Nanobody design against a plant 4a-hydroxytetrahydrobiopterin dehydratase

A helical phenylalanine, with a glutamate one turn away, marks this site on 4a-hydroxytetrahydrobiopterin dehydratase from a flowering plant. Beside it lie a loop and a second helix rich in leucine and isoleucine. All structures and binding effects described here come from computation rather than measurement.

Target sequence: MTLPSRLCSRILLTPLARRVWTDHGRAMKEARQSLALLMGLGLIVLAKLPGWNLVNEGGVMKLHRAWKVKTFVKGMEFLQLVADVAEAEGHHPDLHLVGWNNIKIDIWTHAVGGLTENDFILAAKINGLNLHHLLRITPANK

Starting nanobody: QVQLQESGGGLVQAGGSLRLSCAASGNISSNSIMGWYRQAPGKEREFVAAIISAEFIGYADSVKGRFTISRDNAKNTVYLQMNSLKPEDTAVYYCASINSQYWGQGTQVTVSS

Here is the predicted structure of the unmutated complex.
Amino acid sequence: MTLPSRLCSRILLTPLARRVWTDHGRAMKEARQSLALLMGLGLIVLAKLPGWNLVNEGGVMKLHRAWKVKTFVKGMEFLQLVADVAEAEGHHPDLHLVGWNNIKIDIWTHAVGGLTENDFILAAKINGLNLHHLLRITPANK
Amino acid sequence: QVQLQESGGGLVQAGGSLRLSCAASGNISSNSIMGWYRQAPGKEREFVAAIISAEFIGYADSVKGRFTISRDNAKNTVYLQMNSLKPEDTAVYYCASINSQYWGQGTQVTVSS
């Protein structure tokens, strides 16, 4: 006697549907609570860390900022200035120089798989660097 | 095992003040990002205030100038000083560890007109 597809359908229709509804409701509540938490971080970043954004990459919350530099060599100078700050703080970001003149920096804490106070301190100290002479700047007003 | 316990809620007349406390127990780091949220009946839980450190504090627009968040790391406690309370501030107030995603059980604040 083979198990008919009708038996599998009855099992799927009754107990699976109840499990899906229960799991969906829990997942929706958890997603709303996580979004509420992120809104608090977003407001701090907006107010205190101009140019930085919150991003979620692979489940990891990070501070992200991008710049465009004048030349590849100016990009290397940019990254060296950031590296000096990071070394002094004992907190190290992910540094990227891609497409010869695009800088991307991601800051996060491995030990927690997300953000801590140290990430925000480093972002603020990077914002305190004098980098304007390295950046490709479009005139705002003539 | 991490637990957040809110206290200091209650009934207060409009224009009054309350101070909420959030005592953390268990393995919460001094690097934790702490916040206060609130939920009125039939509404979504909304952000009120968050503190990373003295230089990194954020407020919802609806409470700026009236509420002050602070923390005492020696006591592992976060505070919300609530002044000039309005009936629309009536809600259950929750403490949260934002980066660890832990919530407290909430404390009721009721502001009568």

Numbering runs sequentially along each chain, not by an antibody scheme. The target's phenylalanine is Phe120 and its glutamate is Glu117. Every mutation is in the nanobody, and each variant is compared with its parent, the best design up to that point.

Combining p.Phe56Tyr and p.Gly58Tyr in CDR2 greatly reduces predicted binding. In the parent, Phe56 rests against target Ile44, Lys48, Leu49, Phe120, Ile121 and Ala124, while Gly58 grazes Ile44. The variant cannot be placed reliably. A hydroxyl in a largely nonpolar patch or a ring in place of glycine could be responsible.

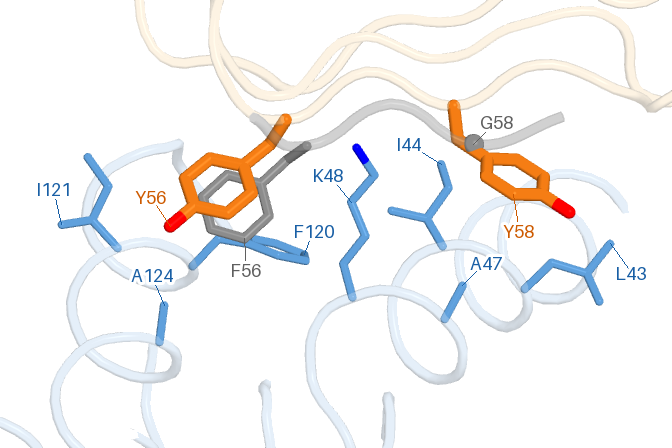
The p.Phe56Tyr and p.Gly58Tyr mutations near target Ile44, Lys48 and Phe120, with old side chains gray, new ones orange and target residues blue. Dashes in these pictures mark polar contacts in a single prediction; the discussion ignores those that don't recur across predictions.

With p.Gly58Lys alone, predicted binding is sharply reduced. No dependable pose remains. Glycine's light touch on target Ile44 may mean that there is little room for a side chain here.

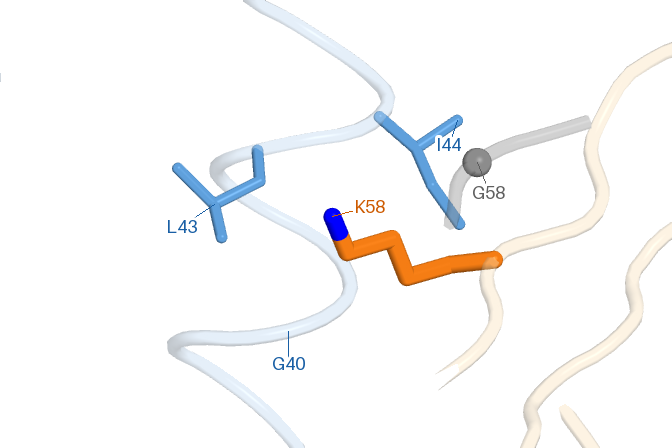
The p.Gly58Lys mutation beside target Gly40, Leu43 and Ile44.

A variant carrying p.Ile52Leu and p.Glu55Ser in CDR2 and p.Asn99Ser in CDR3 has much reduced predicted binding. The parent's Ile52 lies against target Ile44, Glu117 and Phe120, Glu55 brushes Lys48, and Asn99 hydrogen-bonds to the Leu115 backbone. The variant's placement is uncertain, and no single mutation can be blamed.

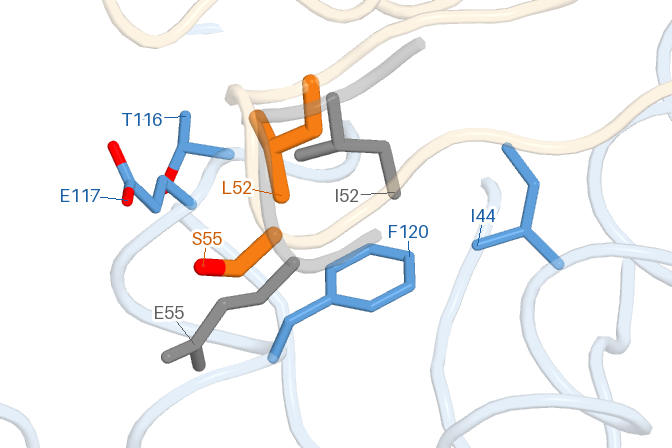
The p.Ile52Leu and p.Glu55Ser mutations with target Ile44, Glu117 and Phe120.

Together, p.Ala50Gly, p.Phe56His and p.Gly58Asp in CDR2 reduce predicted binding heavily. The model finds no convincing arrangement. Ala50 and Gly58 only skim target Ile44 in the parent, and Phe56 covers it, so the variant may bring too much polarity to a greasy surface.

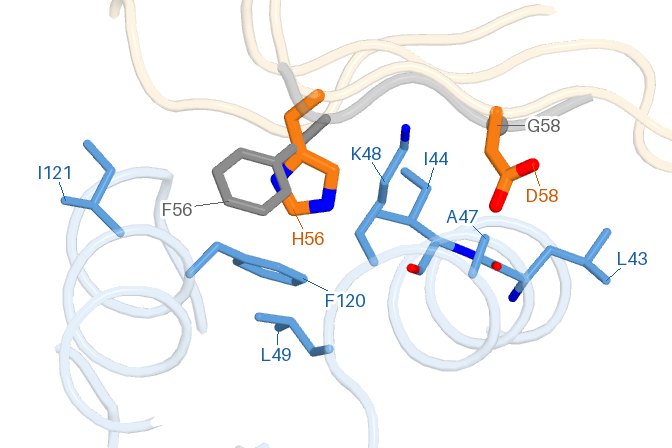
The p.Phe56His and p.Gly58Asp mutations laid onto the parent's pose, near target Ile44, Lys48 and Phe120.

For p.Glu55Thr and p.Gly58Val with the CDR3 mutation p.Gln101Leu, predicted binding is greatly reduced. The parent's Gln101 leans on target Leu37, a plausible partner for leucine, yet the variant has no trustworthy pose. Crowding at position 58 is one possible cause.

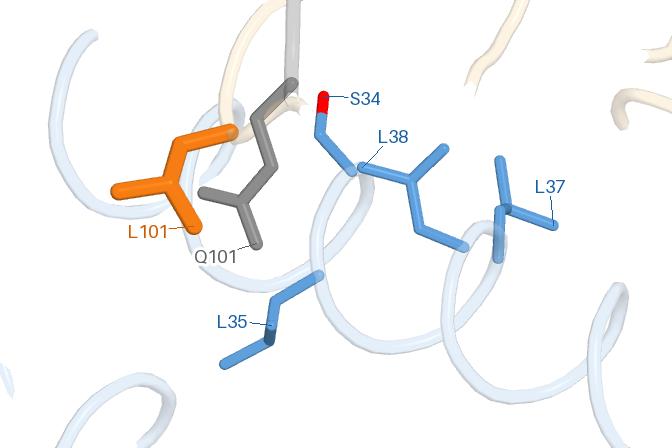
The p.Gln101Leu mutation beside target Ser34, Leu37 and Leu38.

Pairing p.Phe56Met with p.Gln101Ala leaves predicted binding essentially unchanged. Met56 keeps target Lys48, Phe120 and Ile121 but gives up Ile44, Leu49 and Ala124. Ala101 scarcely reaches Leu37, and the nanobody's Ser53 leaves Glu117. A flexible nonpolar chain seems an adequate substitute for the ring, but the parent stays.

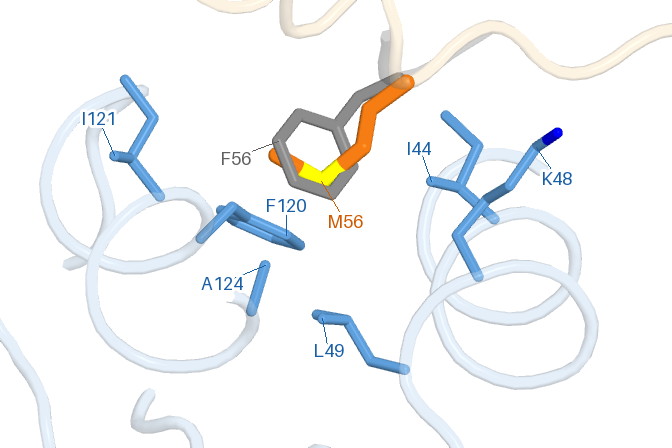
The p.Phe56Met mutation among target Ile44, Lys48, Phe120 and Ile121.

On its own, p.Gly58Trp brings a steep reduction in predicted binding. The model cannot settle on a pose. Since lysine and tryptophan differ so much in chemistry, the likelier problem is their bulk next to target Ile44, or the loss of glycine's backbone freedom.

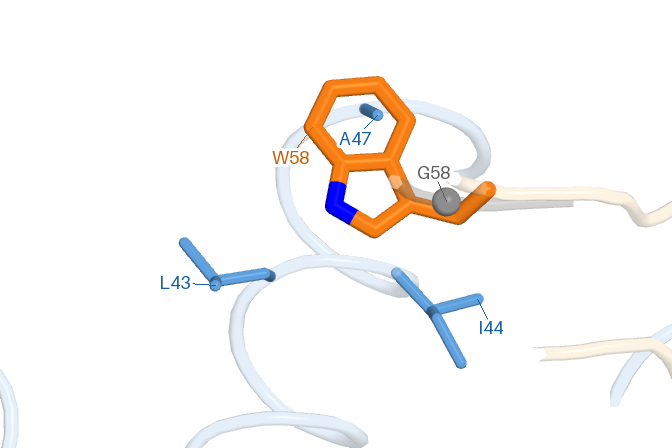
The p.Gly58Trp mutation beside target Leu43, Ile44 and Ala47.

Introducing p.Ile52Lys greatly reduces predicted binding. No reliable complex emerges. Although target Glu117 offers an opposite charge, the parent's isoleucine also touches Ile44 and Phe120, where burying a charge is probably costly.

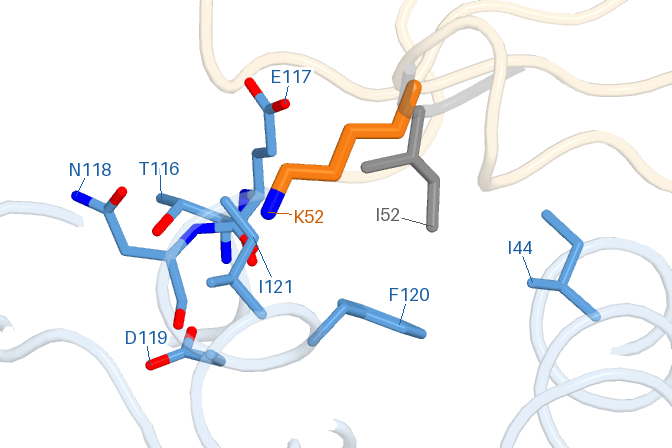
The p.Ile52Lys mutation laid onto the parent's pose, near target Ile44, Glu117 and Phe120.

When p.Asn31Met in CDR1 accompanies p.Ile52Leu, predicted binding is reduced. Met31 makes no lasting contact where asparagine met target Thr116. Leu52 retains Glu117 and Phe120 but loses Ile44, and the nanobody's Phe56 slips off Ile121. Thinner packing may explain the decline, though either mutation could drive it.

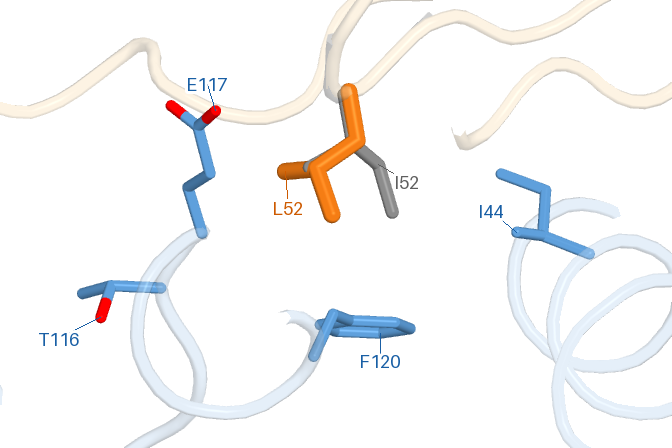
The p.Ile52Leu mutation with target Ile44, Glu117 and Phe120.

With p.Ser32His in CDR1 and p.Asn99Ser, predicted binding is greatly improved. Ser32 has no steady partner, whereas His32 reaches target Val112. Ser99 preserves the hydrogen bond to the Leu115 backbone. Elsewhere, the nanobody's Tyr37 loses its hydrogen bond to the target's Leu37 backbone, and Phe56 leaves Ile121 and Ala124. The histidine's added packing is a plausible source of the gain, but neither mutation is tested alone. Both pass into the new parent.

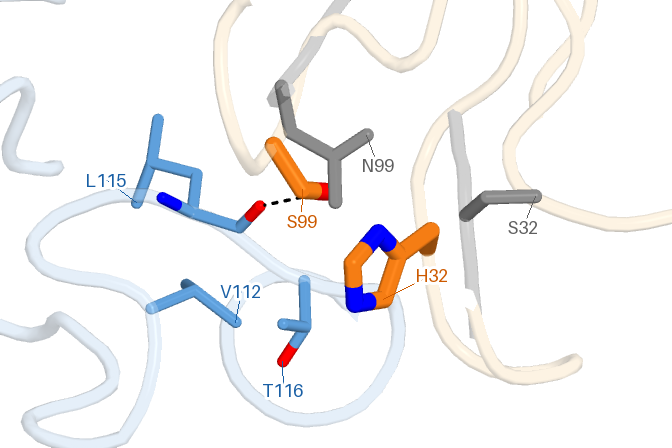
The p.Ser32His and p.Asn99Ser mutations beside target Val112, Leu115 and Thr116.

Adding p.Ala96Val in CDR3 improves predicted binding. Alanine and valine both touch target Leu37 only lightly, so the contacts do not account for the gain. This variant becomes the parent.

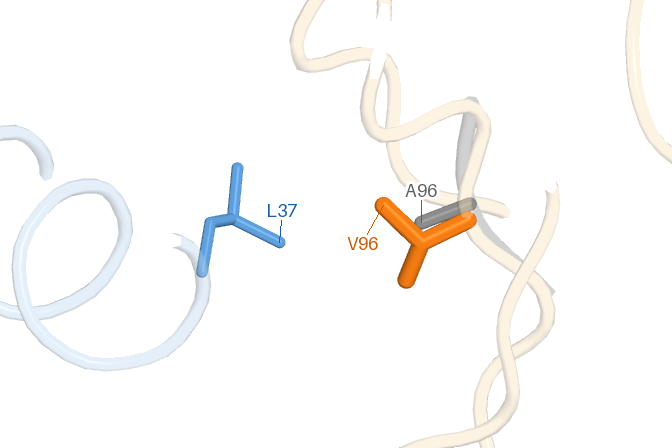
The p.Ala96Val mutation next to target Leu37.

The combination of p.Phe56Asp, p.Ser99Val and p.Gln101Met leaves predicted binding much reduced. In this parent, Phe56 meets target Lys48, Leu49 and Phe120, Ser99 hydrogen-bonds to the Leu115 backbone, and Gln101 touches Leu37 and hydrogen-bonds to the Gly59 backbone. The variant lacks a credible pose, perhaps because it charges a nonpolar contact while removing side chains suited to hydrogen bonding.

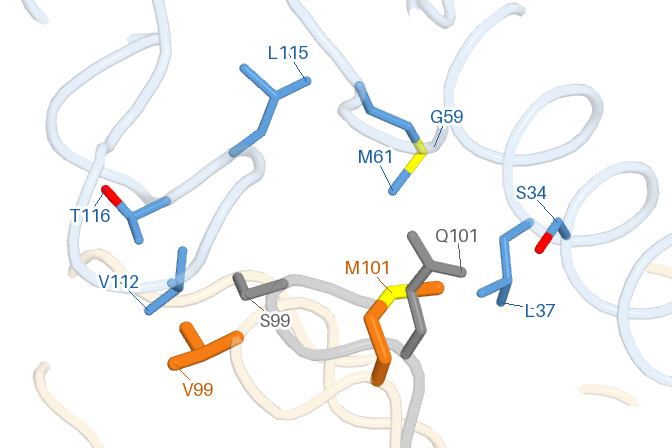
The p.Gln101Met and p.Ser99Val mutations laid onto the parent's pose, near target Leu37, Gly59 and Leu115.

With p.Ile52Arg, predicted binding is sharply reduced. As with lysine, the placement becomes unreliable, reinforcing the inference that a long, charged chain fits poorly against target Ile44 and Phe120, even with Glu117 nearby.

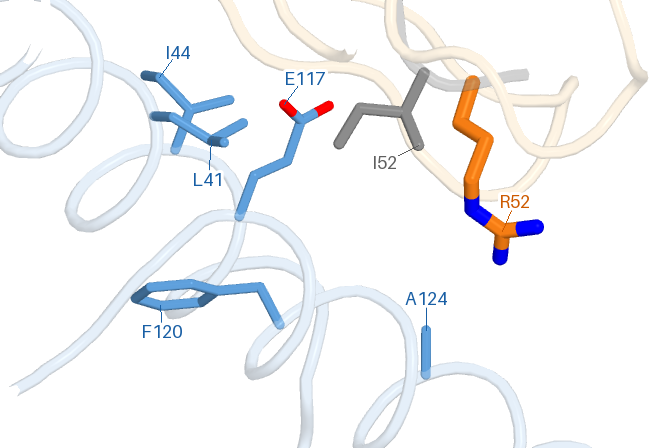
The p.Ile52Arg mutation among target Ile44, Glu117 and Phe120.

Making p.Asn31Asp and p.Ser99Arg together greatly reduces predicted binding. The parent's Asn31 touches target Thr116 and shares a backbone hydrogen bond with Glu117, but Asp31 only grazes this stretch. Arg99 keeps the Leu115 hydrogen bond and adds Val112, yet the whole nanobody shifts. Its Phe47, Ala50 and Ile52 gain target Met39, Gly40 and Leu41, respectively, while its Tyr37 and Gln101 lose Leu37 and Ile98 loses Leu41. Arginine's bulk or repulsion between Asp31 and Glu117 could cause the displacement.

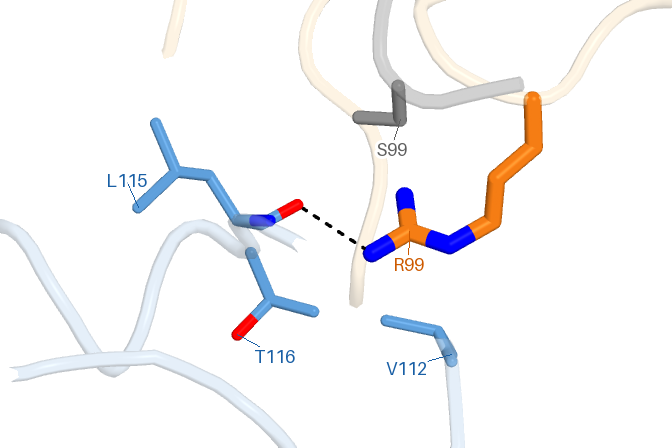
The p.Ser99Arg mutation near target Val112, Leu115 and Thr116, with the parent laid onto the variant's pose.

Combining p.Ala50Leu, p.Ile52Gly and p.Glu55Ser improves predicted binding. Leu50 presses against target Leu41 and Ile44, where alanine only brushes Ile44. Gly52 gives up isoleucine's packing, and both it and Ser55 merely graze Glu117. The nanobody's Ser53 now hydrogen-bonds to Glu117 through backbone and side chain, and Phe47 gains Ile44. In exchange, Asn31 loses Thr116 and Glu117, and Ile33 loses Leu41. Leucine may take over the nonpolar packing while glycine lets the loop approach Glu117, though their effects are not separated. All three mutations are kept.

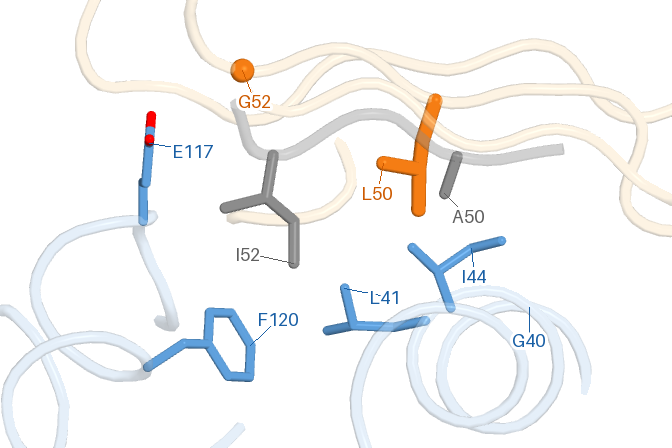
The p.Ile52Gly and p.Ala50Leu mutations with target Leu41, Ile44, Glu117 and Phe120.

The best design overall carries p.Ser32His, p.Ala50Leu, p.Ile52Gly, p.Glu55Ser, p.Ala96Val and p.Asn99Ser. Its predicted binding is greatly improved over the start, and its interface is modelled with confidence.

Final nanobody: QVQLQESGGGLVQAGGSLRLSCAASGNISSNHIMGWYRQAPGKEREFVALIGSASFIGYADSVKGRFTISRDNAKNTVYLQMNSLKPEDTAVYYCVSISSQYWGQGTQVTVSS

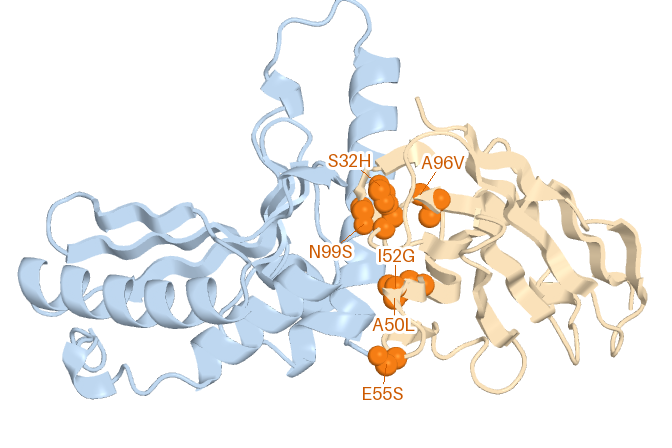
The final complex, with the target pale blue, the nanobody pale orange and side chains that differ from the start as orange spheres.

The predictions favor nonpolar cover along the target's leucine-rich helix. Nanobody Tyr37, Val96, Gln101 and Trp103 gather around target Leu37, while Phe47 and Leu50 cover Ile44. Target Phe120 takes nanobody Ile33 and Phe56, and methionine also appears tolerable at 56.

Around this core, the modelled interface favors well-placed polar groups. Nanobody Ser53 hydrogen-bonds to target Glu117, Ser99 to the Leu115 backbone, and Gln101 to Asn56 and the Gly59 backbone. Framework Glu44 forms a salt bridge with target Arg32, and the nanobody's His32 ring rests on Val112.

The predictions also favor keeping glycine at nanobody position 58 and avoiding lysine or arginine at 52, where glycine does well in the company of Leu50 and Ser55. More tentatively, because they appear only alongside other mutations, they disfavor polar replacements at 56, valine or arginine at 99, and methionine or aspartate at 31.